Client: The target is a hemerythrin domain-containing protein, with this sequence: MIGKLTMQHENITNHTTALRAAGRKDDRAAAAAAAAVLGELLHPHTRLEERGLFAEMRTDEMFTEHIDSLCAEHEVIDAELAAICGGDLSRVDPLLNLLANHIDREENGLFPAALVYLDDVHWDRLHEPETPDAGAVAAAHGHSHPHGVGHQHAQL

The starting minibinder is: MDDDEREARRKLKFFRYIFEDIAEDPGLSREEKKELVRPYFKLYLEVLKRYLELRRRRRRRRRRRRRRR

Modelled complex:
């Protein structure tokens, strides 16, 4: 689960380059196209987070308010993308800053905390359990690329 | 970004390593890991709150300067 979400974050981030460039050029057609592609990546990603990991962790009061704030940001991200698709390029920079900080909060805080907090029962309940092993945890730890998995290729 | 904001951002990134080190520690039981994550996540949230406030103050200062010009 965490490895999958982290790989989705990399793909989403890679697709922000086109949107940023379109915003700098004030190119409404390119920005709308880039925002639509980004939305197609984000919508299934945020659904996976909210129905899976966030639902499991939200039951502990330690995480509830933080997860509620992340879910609220999913709605803001969707609204900003829609505005950009409609031609409001003033929203490009705010969206990109929000998205980068949103991903950082997930990857630096919630996702690593989930690796500590959740056990095998929680992961099994997610229907597509991330089986945390040395490889998967190492990938989340050092680098999301296949290369940065701990004793990774030998154990994967 | 100013120095205080940059420092808070670096601290936020450091929490990832703290949590991952706890998760991978073979000397900690499952229950010990759960007990450790709680205070460290609380600290993470406090640093995050400071970072977001510093960033919000910087953006308000930039908008006020541009409107005056």
């Amino acid at each position: 689960m965490i490895g999958k979400l982290t790989m989705q974050h990399e793909n989403i981030t890679n697709h922000t380059t086109a949107l940023r460039a379109a915003g700098r050029k004030d190119d409404r057609a390119a920005a709308a196209a880039a925002a639509a592609v980004l939305g197609e990546l984000l919508h299934p990603h945020t659904r996976l987070e909210e129905r899976g990991l966030f639902a499991e962790m939200r039951t502990d009061e330690m995480f509830t308010e933080h997860i509620d704030s992340l879910c609220a940001e999913h709605e803001v991200i969707d609204a900003e993308l829609a505005a950009i698709c409609g031609g409001d390029l003033s929203r490009v920079d705010p969206l990109l800053n929000l998205l980068a900080n949103h991903i950082d909060r997930e990857e630096n805080g919630l996702f690593p905390a989930a690796l500590v907090y959740l056990d095998d029962v929680h992961w099994d309940r997610l229907h597509e359990p991330e089986t945390p092993d040395a490889g998967a945890v190492a990938a989340a730890h050092g680098h999301s690329h296949p290369h940065g998995v701990g004793h990774q290729h030998a154990q994967l | 970004m100013d120095d205080d904001e940059r420092e808070a951002r670096r601290k936020l990134k450091f929490f990832r390593y703290i949590f991952e080190d706890i998760a991978e520690d073979p000397g900690l039981s499952r229950e010990e890991k759960k007990e450790l994550v709680r205070p460290y996540f609380k600290l993470y949230l406090e640093v995050l709150k400071r970072y977001l406030e510093l960033r919000r103050r910087r953006r308000r200062r930039r908008r006020r300067r541009r409107r005056r010009r």

Consultant: Every structure and binding effect here is a computed prediction, and none is an experimental finding.

Client: Does binding survive L52Q intact?

Consultant: Yes, and it is predicted to improve. Leu52, in the binder's second helix, only grazes the target's Arg105, and so does glutamine. A polar amide may suit that charged neighborhood better, though the contacts show no clear cause. L52Q joins the running best.

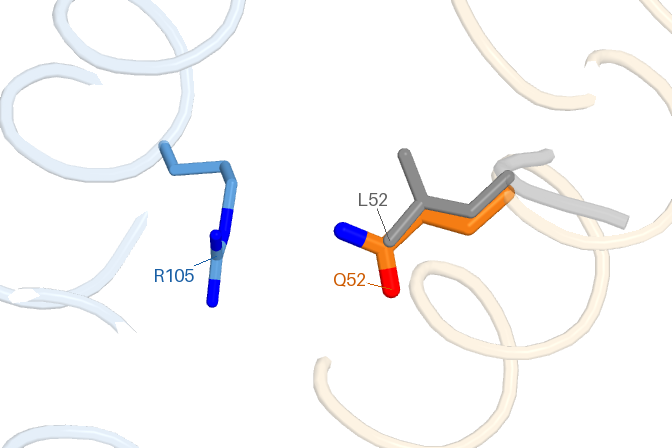
L52Q beside the target's Arg105, with the old side chain gray, the new one orange and target residues blue. Dashes in these pictures mark polar contacts in a single prediction; the text goes by what most predictions agree on, which may be fewer bonds.

Client: Does the K13R variant weaken or strengthen association with the target?

Consultant: Neither, in the prediction. Both positively charged side chains just brush the target's Asn108 from the binder's first helix. The binder's Val37 picks up the target's Tyr117, to no evident benefit. Lys13 stays.

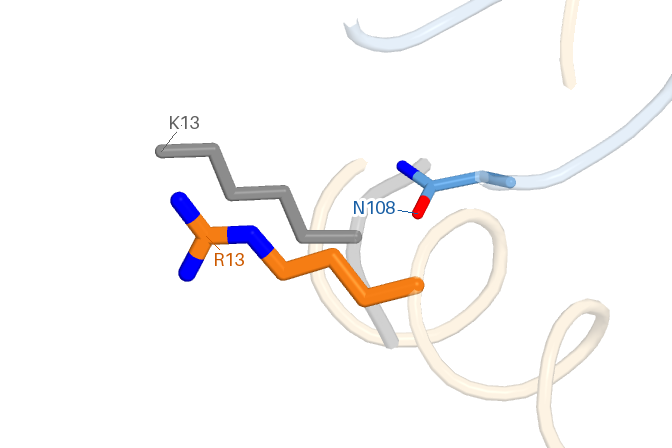
K13R near the target's Asn108.

Client: D2P: good idea or bad idea for binding?

Consultant: Neither, really; modelled binding holds steady. Position 2 lies in a loop at the binder's beginning, where neither aspartate nor proline keeps contact with the target. Asp2 stays.

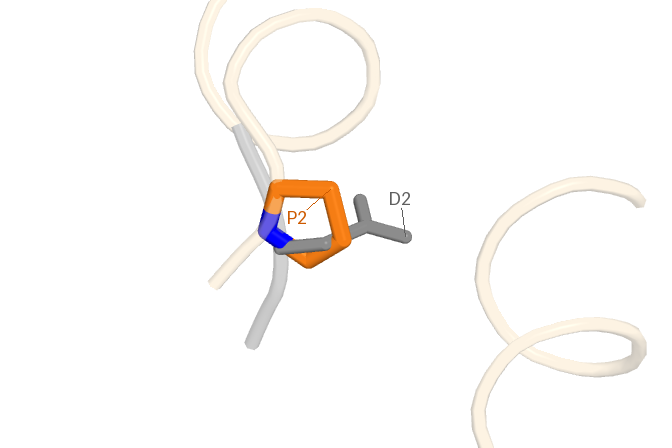
D2P, with no target residue close enough to draw.

Client: Does binding hold up under A23L+F41W?

Consultant: Yes, and the predictions have it improving. Leu23 offers more hydrophobic surface to the target's Leu115 and Val116, which alanine already touches. Trp41 keeps phenylalanine's packing against the target's Met62, Phe63, His66, Leu110 and Ala113, reaches Gly109 too, and hydrogen-bonds to the Met62 backbone, as its ring NH allows.

Nearby contacts rearrange: the binder's Phe19 gains the target's Val116 while Ile22 loses it, for example. Fuller packing plausibly explains the gain, but neither change can be credited alone. Both enter the running best.

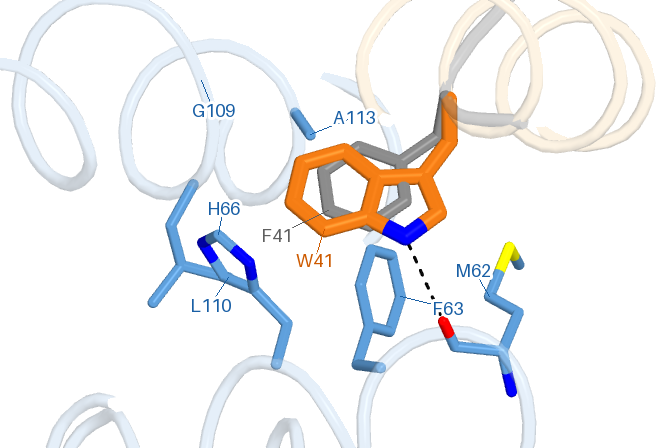
F41W among the target's Met62, Phe63, His66, Gly109, Leu110 and Ala113.

Client: Does L48Y weaken or strengthen the association?

Consultant: The prediction is that it weakens it. The binder's Leu48 rests against the target's Arg105, and tyrosine keeps that contact and adds a hydrogen bond. However, the binder's Phe19 and Val37 lose the target's Val116 and Met62, respectively. The bulky ring may disturb how the helices sit. Leu48 stays.

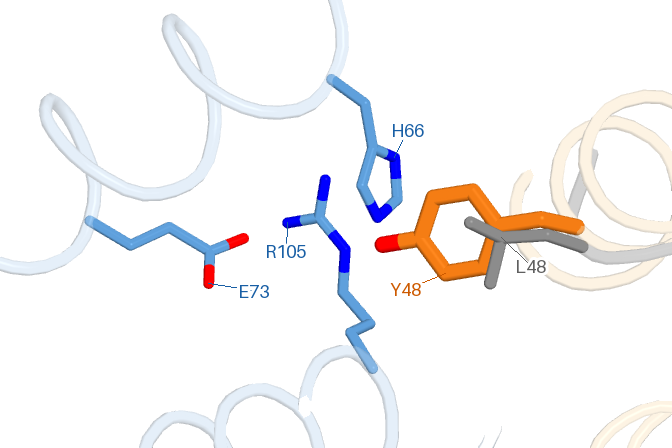
L48Y with the target's His66, Glu73 and Arg105.

Client: Is F19Y a good idea or a bad one?

Consultant: A bad idea; predicted binding drops. Either ring at binder position 19 lies against the target's Pro112, Ala113 and Val116, while the binder's Val37 loses the target's Met62 in the variant. The added hydroxyl finds no hydrogen-bond partner on the target, so burying it in this nonpolar patch may be costly. Phe19 stays.

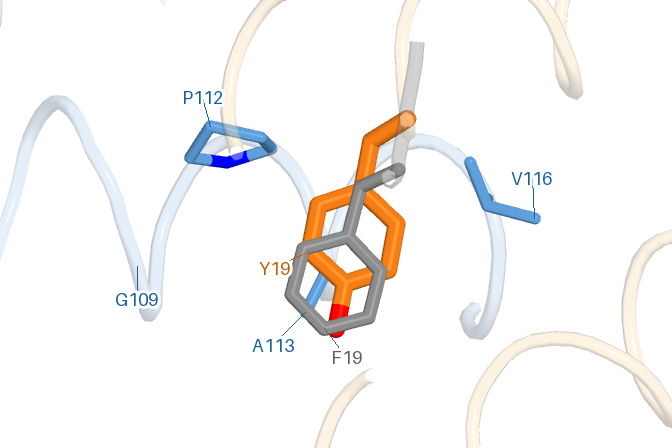
F19Y with the target's Gly109, Pro112, Ala113 and Val116.

Client: Does binding come through L23I+Y44T intact?

Consultant: No, it is predicted to weaken sharply. Ile23 meets the target's Leu115 and Val116 just as leucine does. The binder's Tyr44, though, packs against the target's Gly109 and hydrogen-bonds to the Arg105 backbone, whereas short threonine only skims Asn108 and Gly109.

The binder shifts, making some new contacts but breaking the salt bridge from its Arg38 to the target's Asp60. Losing tyrosine's reach seems the likelier cause, although the changes are not separated. Neither is kept.

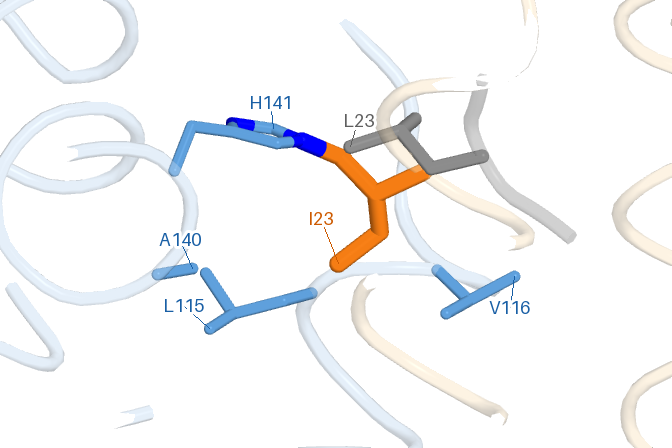
L23I with the target's Leu115, Val116, Ala140 and His141, the old binder overlaid on the new pose.

Client: Does L12A loosen or tighten the association?

Consultant: It does neither in the model. Leucine and alanine at binder position 12 both make only glancing contact with the target's Asn108, so trimming probably sacrifices little. The binder's Arg16 regains packing on Asn108 without tipping the balance. Leu12 stays.

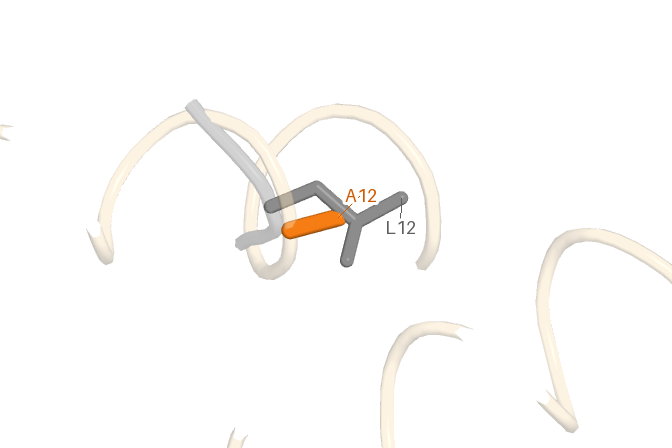
L12A, with no target residue near enough to show.

Client: R16K: good or bad for binding?

Consultant: Neither; computed binding is about level. The binder's Arg16 hydrogen-bonds to the target's Asn108 backbone to backbone, a link that needs no particular side chain. Lysine preserves it and the packing on Pro112, and also leans on Asn108. Arg16 stays.

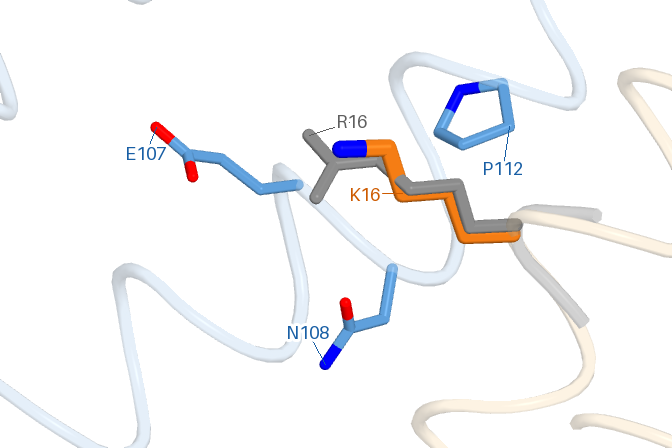
R16K with the target's Glu107, Asn108 and Pro112.

Client: Does binding survive L48A?

Consultant: Yes, and it is expected to improve. Alanine still touches the target's Arg105. On the binder's first helix, Arg9 and Leu12 now reach the target's Asp104 and Arg16 packs on Asn108, although Phe19 loses Val116. With tyrosine worse and alanine better than leucine, less bulk at 48 seems to let the binder settle more favorably. L48A joins the running best.

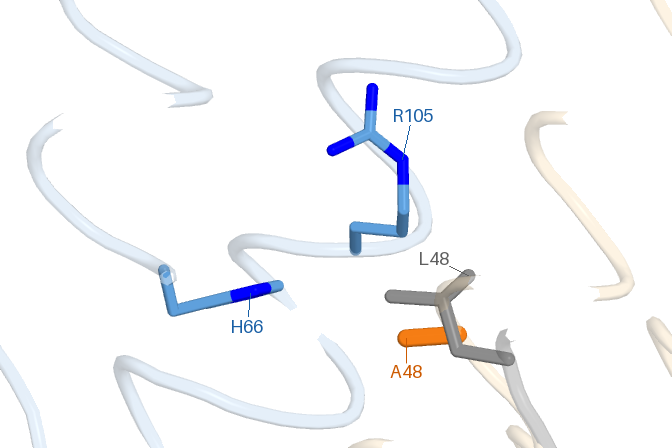
L48A beside the target's His66 and Arg105.

Client: Does the K34L variant weaken or strengthen the association?

Consultant: Neither, by prediction. Leucine packs against the target's Tyr117 as lysine does, suggesting that a hydrocarbon stretch is enough there. The binder's Ile22 gains the target's Val116, but its Val37 loses Met62, Phe63 and Tyr117, so gains and losses may cancel. Lys34 stays.

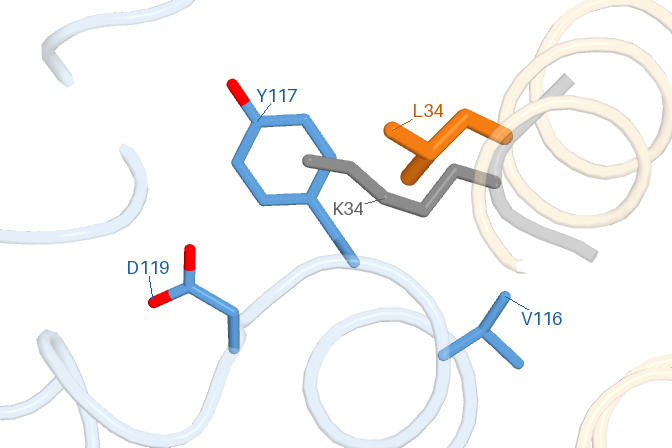
K34L with the target's Val116, Tyr117 and Asp119.

Client: K13N+V37Y: good idea or bad?

Consultant: Bad; predicted binding falls steeply, and the model cannot place the binder reliably. In the running best, Lys13 hardly meets the target's Asn108, while Val37 nestles among the target's Met62, Phe63, Val116 and Tyr117. Tyrosine may be too large for that spot, but there are no trustworthy new contacts to check, and K13N could contribute. Both are dropped.

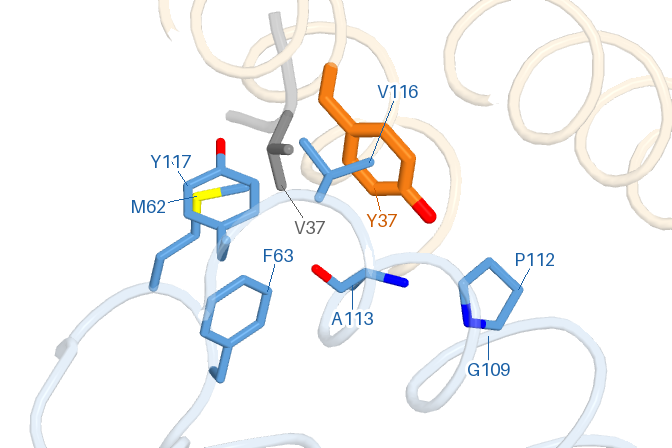
V37Y with the target's Met62, Phe63, Gly109, Pro112, Ala113, Val116 and Tyr117.

Client: Is binding still intact after Y51N?

Consultant: No, it weakens in the prediction. The binder's Tyr51 packs against the target's Asn101 and Asp104 and hydrogen-bonds with both. Asparagine is polar too, but apparently too short, and holds no lasting contact. The binder's Arg9 also loses packing on the target's Asp104, and its Arg55 on Asn97 and Leu98. Tyr51 stays.

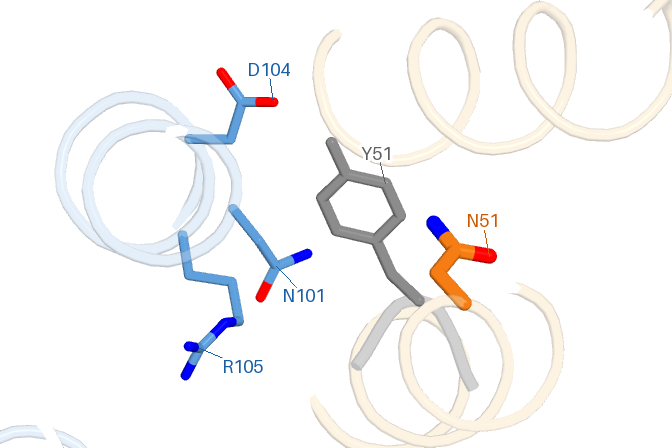
Y51N with the target's Asn101, Asp104 and Arg105.

Client: Does K33N+L45F weaken or strengthen the association?

Consultant: It is predicted to weaken it greatly, leaving no dependable binding position. Beforehand, the binder's Lys33 only grazes the target's Val116, and its Leu45 packs against His66. Phenylalanine might crowd that histidine, which the binder's Trp41 also touches, while asparagine is a poorer helix former than lysine. Either could matter, and neither is kept.

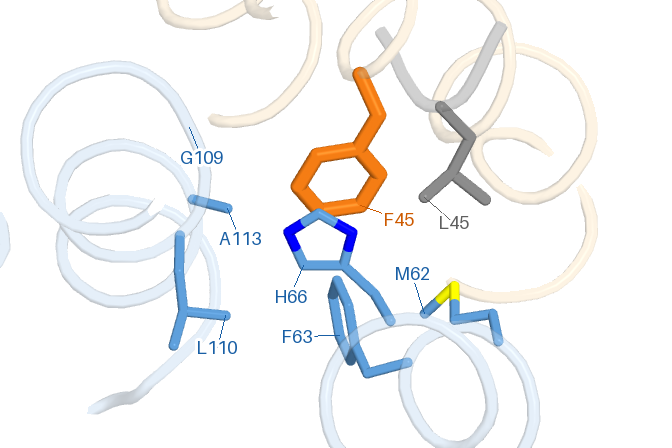
L45F with the target's Met62, Phe63, His66, Gly109, Leu110 and Ala113.

Client: Is R38F good or bad for binding?

Consultant: Neither, really; modelled affinity hardly moves. The binder's Arg38 forms a salt bridge with the target's Asp60 and packs on Met62. Phenylalanine retains only the packing, and the binder's Val37 loses Met62. The bridge therefore looks dispensable, perhaps because a ring against methionine compensates. Arg38 stays.

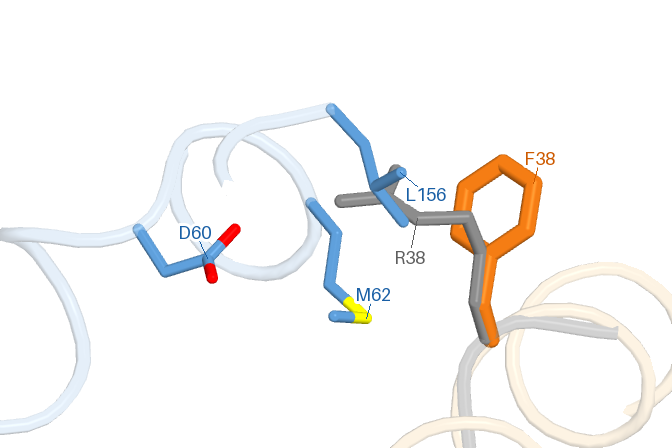
R38F with the target's Asp60, Met62 and Leu156.

Client: Does binding survive F15W+F19L intact?

Consultant: No, the predicted loss is large. The binder's Phe15 just brushes the target's Asn108; tryptophan also skims Gly109, Pro112 and Ala113 without packing firmly. Leu19 keeps the target's Pro112 but trades Ala113 for Val116. The binder's Arg9 and Leu12 both lose the target's Asp104, including Arg9's salt bridge. The first helix may sit less well, though the blame cannot be divided between the changes. Neither is kept.

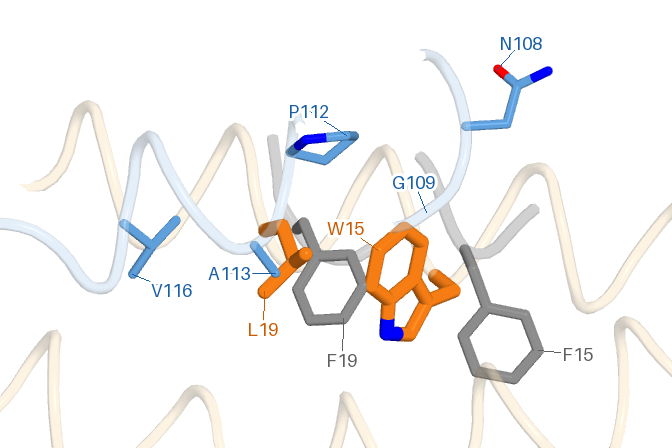
F15W+F19L with the target's Asn108, Gly109, Pro112, Ala113 and Val116.

Client: Which design comes out best overall?

Consultant: The one carrying A23L+F41W+L48A+L52Q, which is predicted to bind far better than the start, with a confidently modelled interface. Its sequence is: MDDDEREARRKLKFFRYIFEDILEDPGLSREEKKELVRPYWKLYLEVAKRYQELRRRRRRRRRRRRRRR

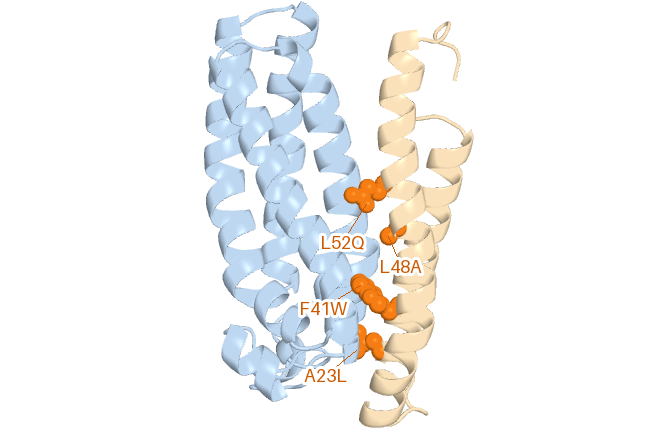
The whole final complex, with the target pale blue, the binder pale orange and side chains that differ from the start as orange spheres.

Client: So what does this target want from a binder?

Consultant: The predictions favor well-fitted hydrophobic side chains on the target's patch around Met62, Phe63 and Pro112 to Tyr117. On the binder, that means phenylalanine at 19, compact valine at 37, and leucine at 23 together with tryptophan at 41. Leu45 covers the neighboring His66.

Along the target's more polar stretch, they favor binder tyrosines that both pack and hydrogen-bond: Tyr44 at His66 and the Arg105 backbone, and Tyr51 at Asn101 and Asp104. Position 48 does best small, and 52 prefers glutamine to leucine; in the final model Gln52 hydrogen-bonds to the target's Ser69 and Glu73. Binder positions 2, 12, 13, 16, 34 and 38 each tolerate the single substitution tried.

The predictions disfavor bulk at binder position 48, a hydroxyl on the ring at 19 and a short side chain at 51. Shortening 44, enlarging 15, 37 or 45, and leucine at 19 also look risky, though that evidence comes only from paired changes.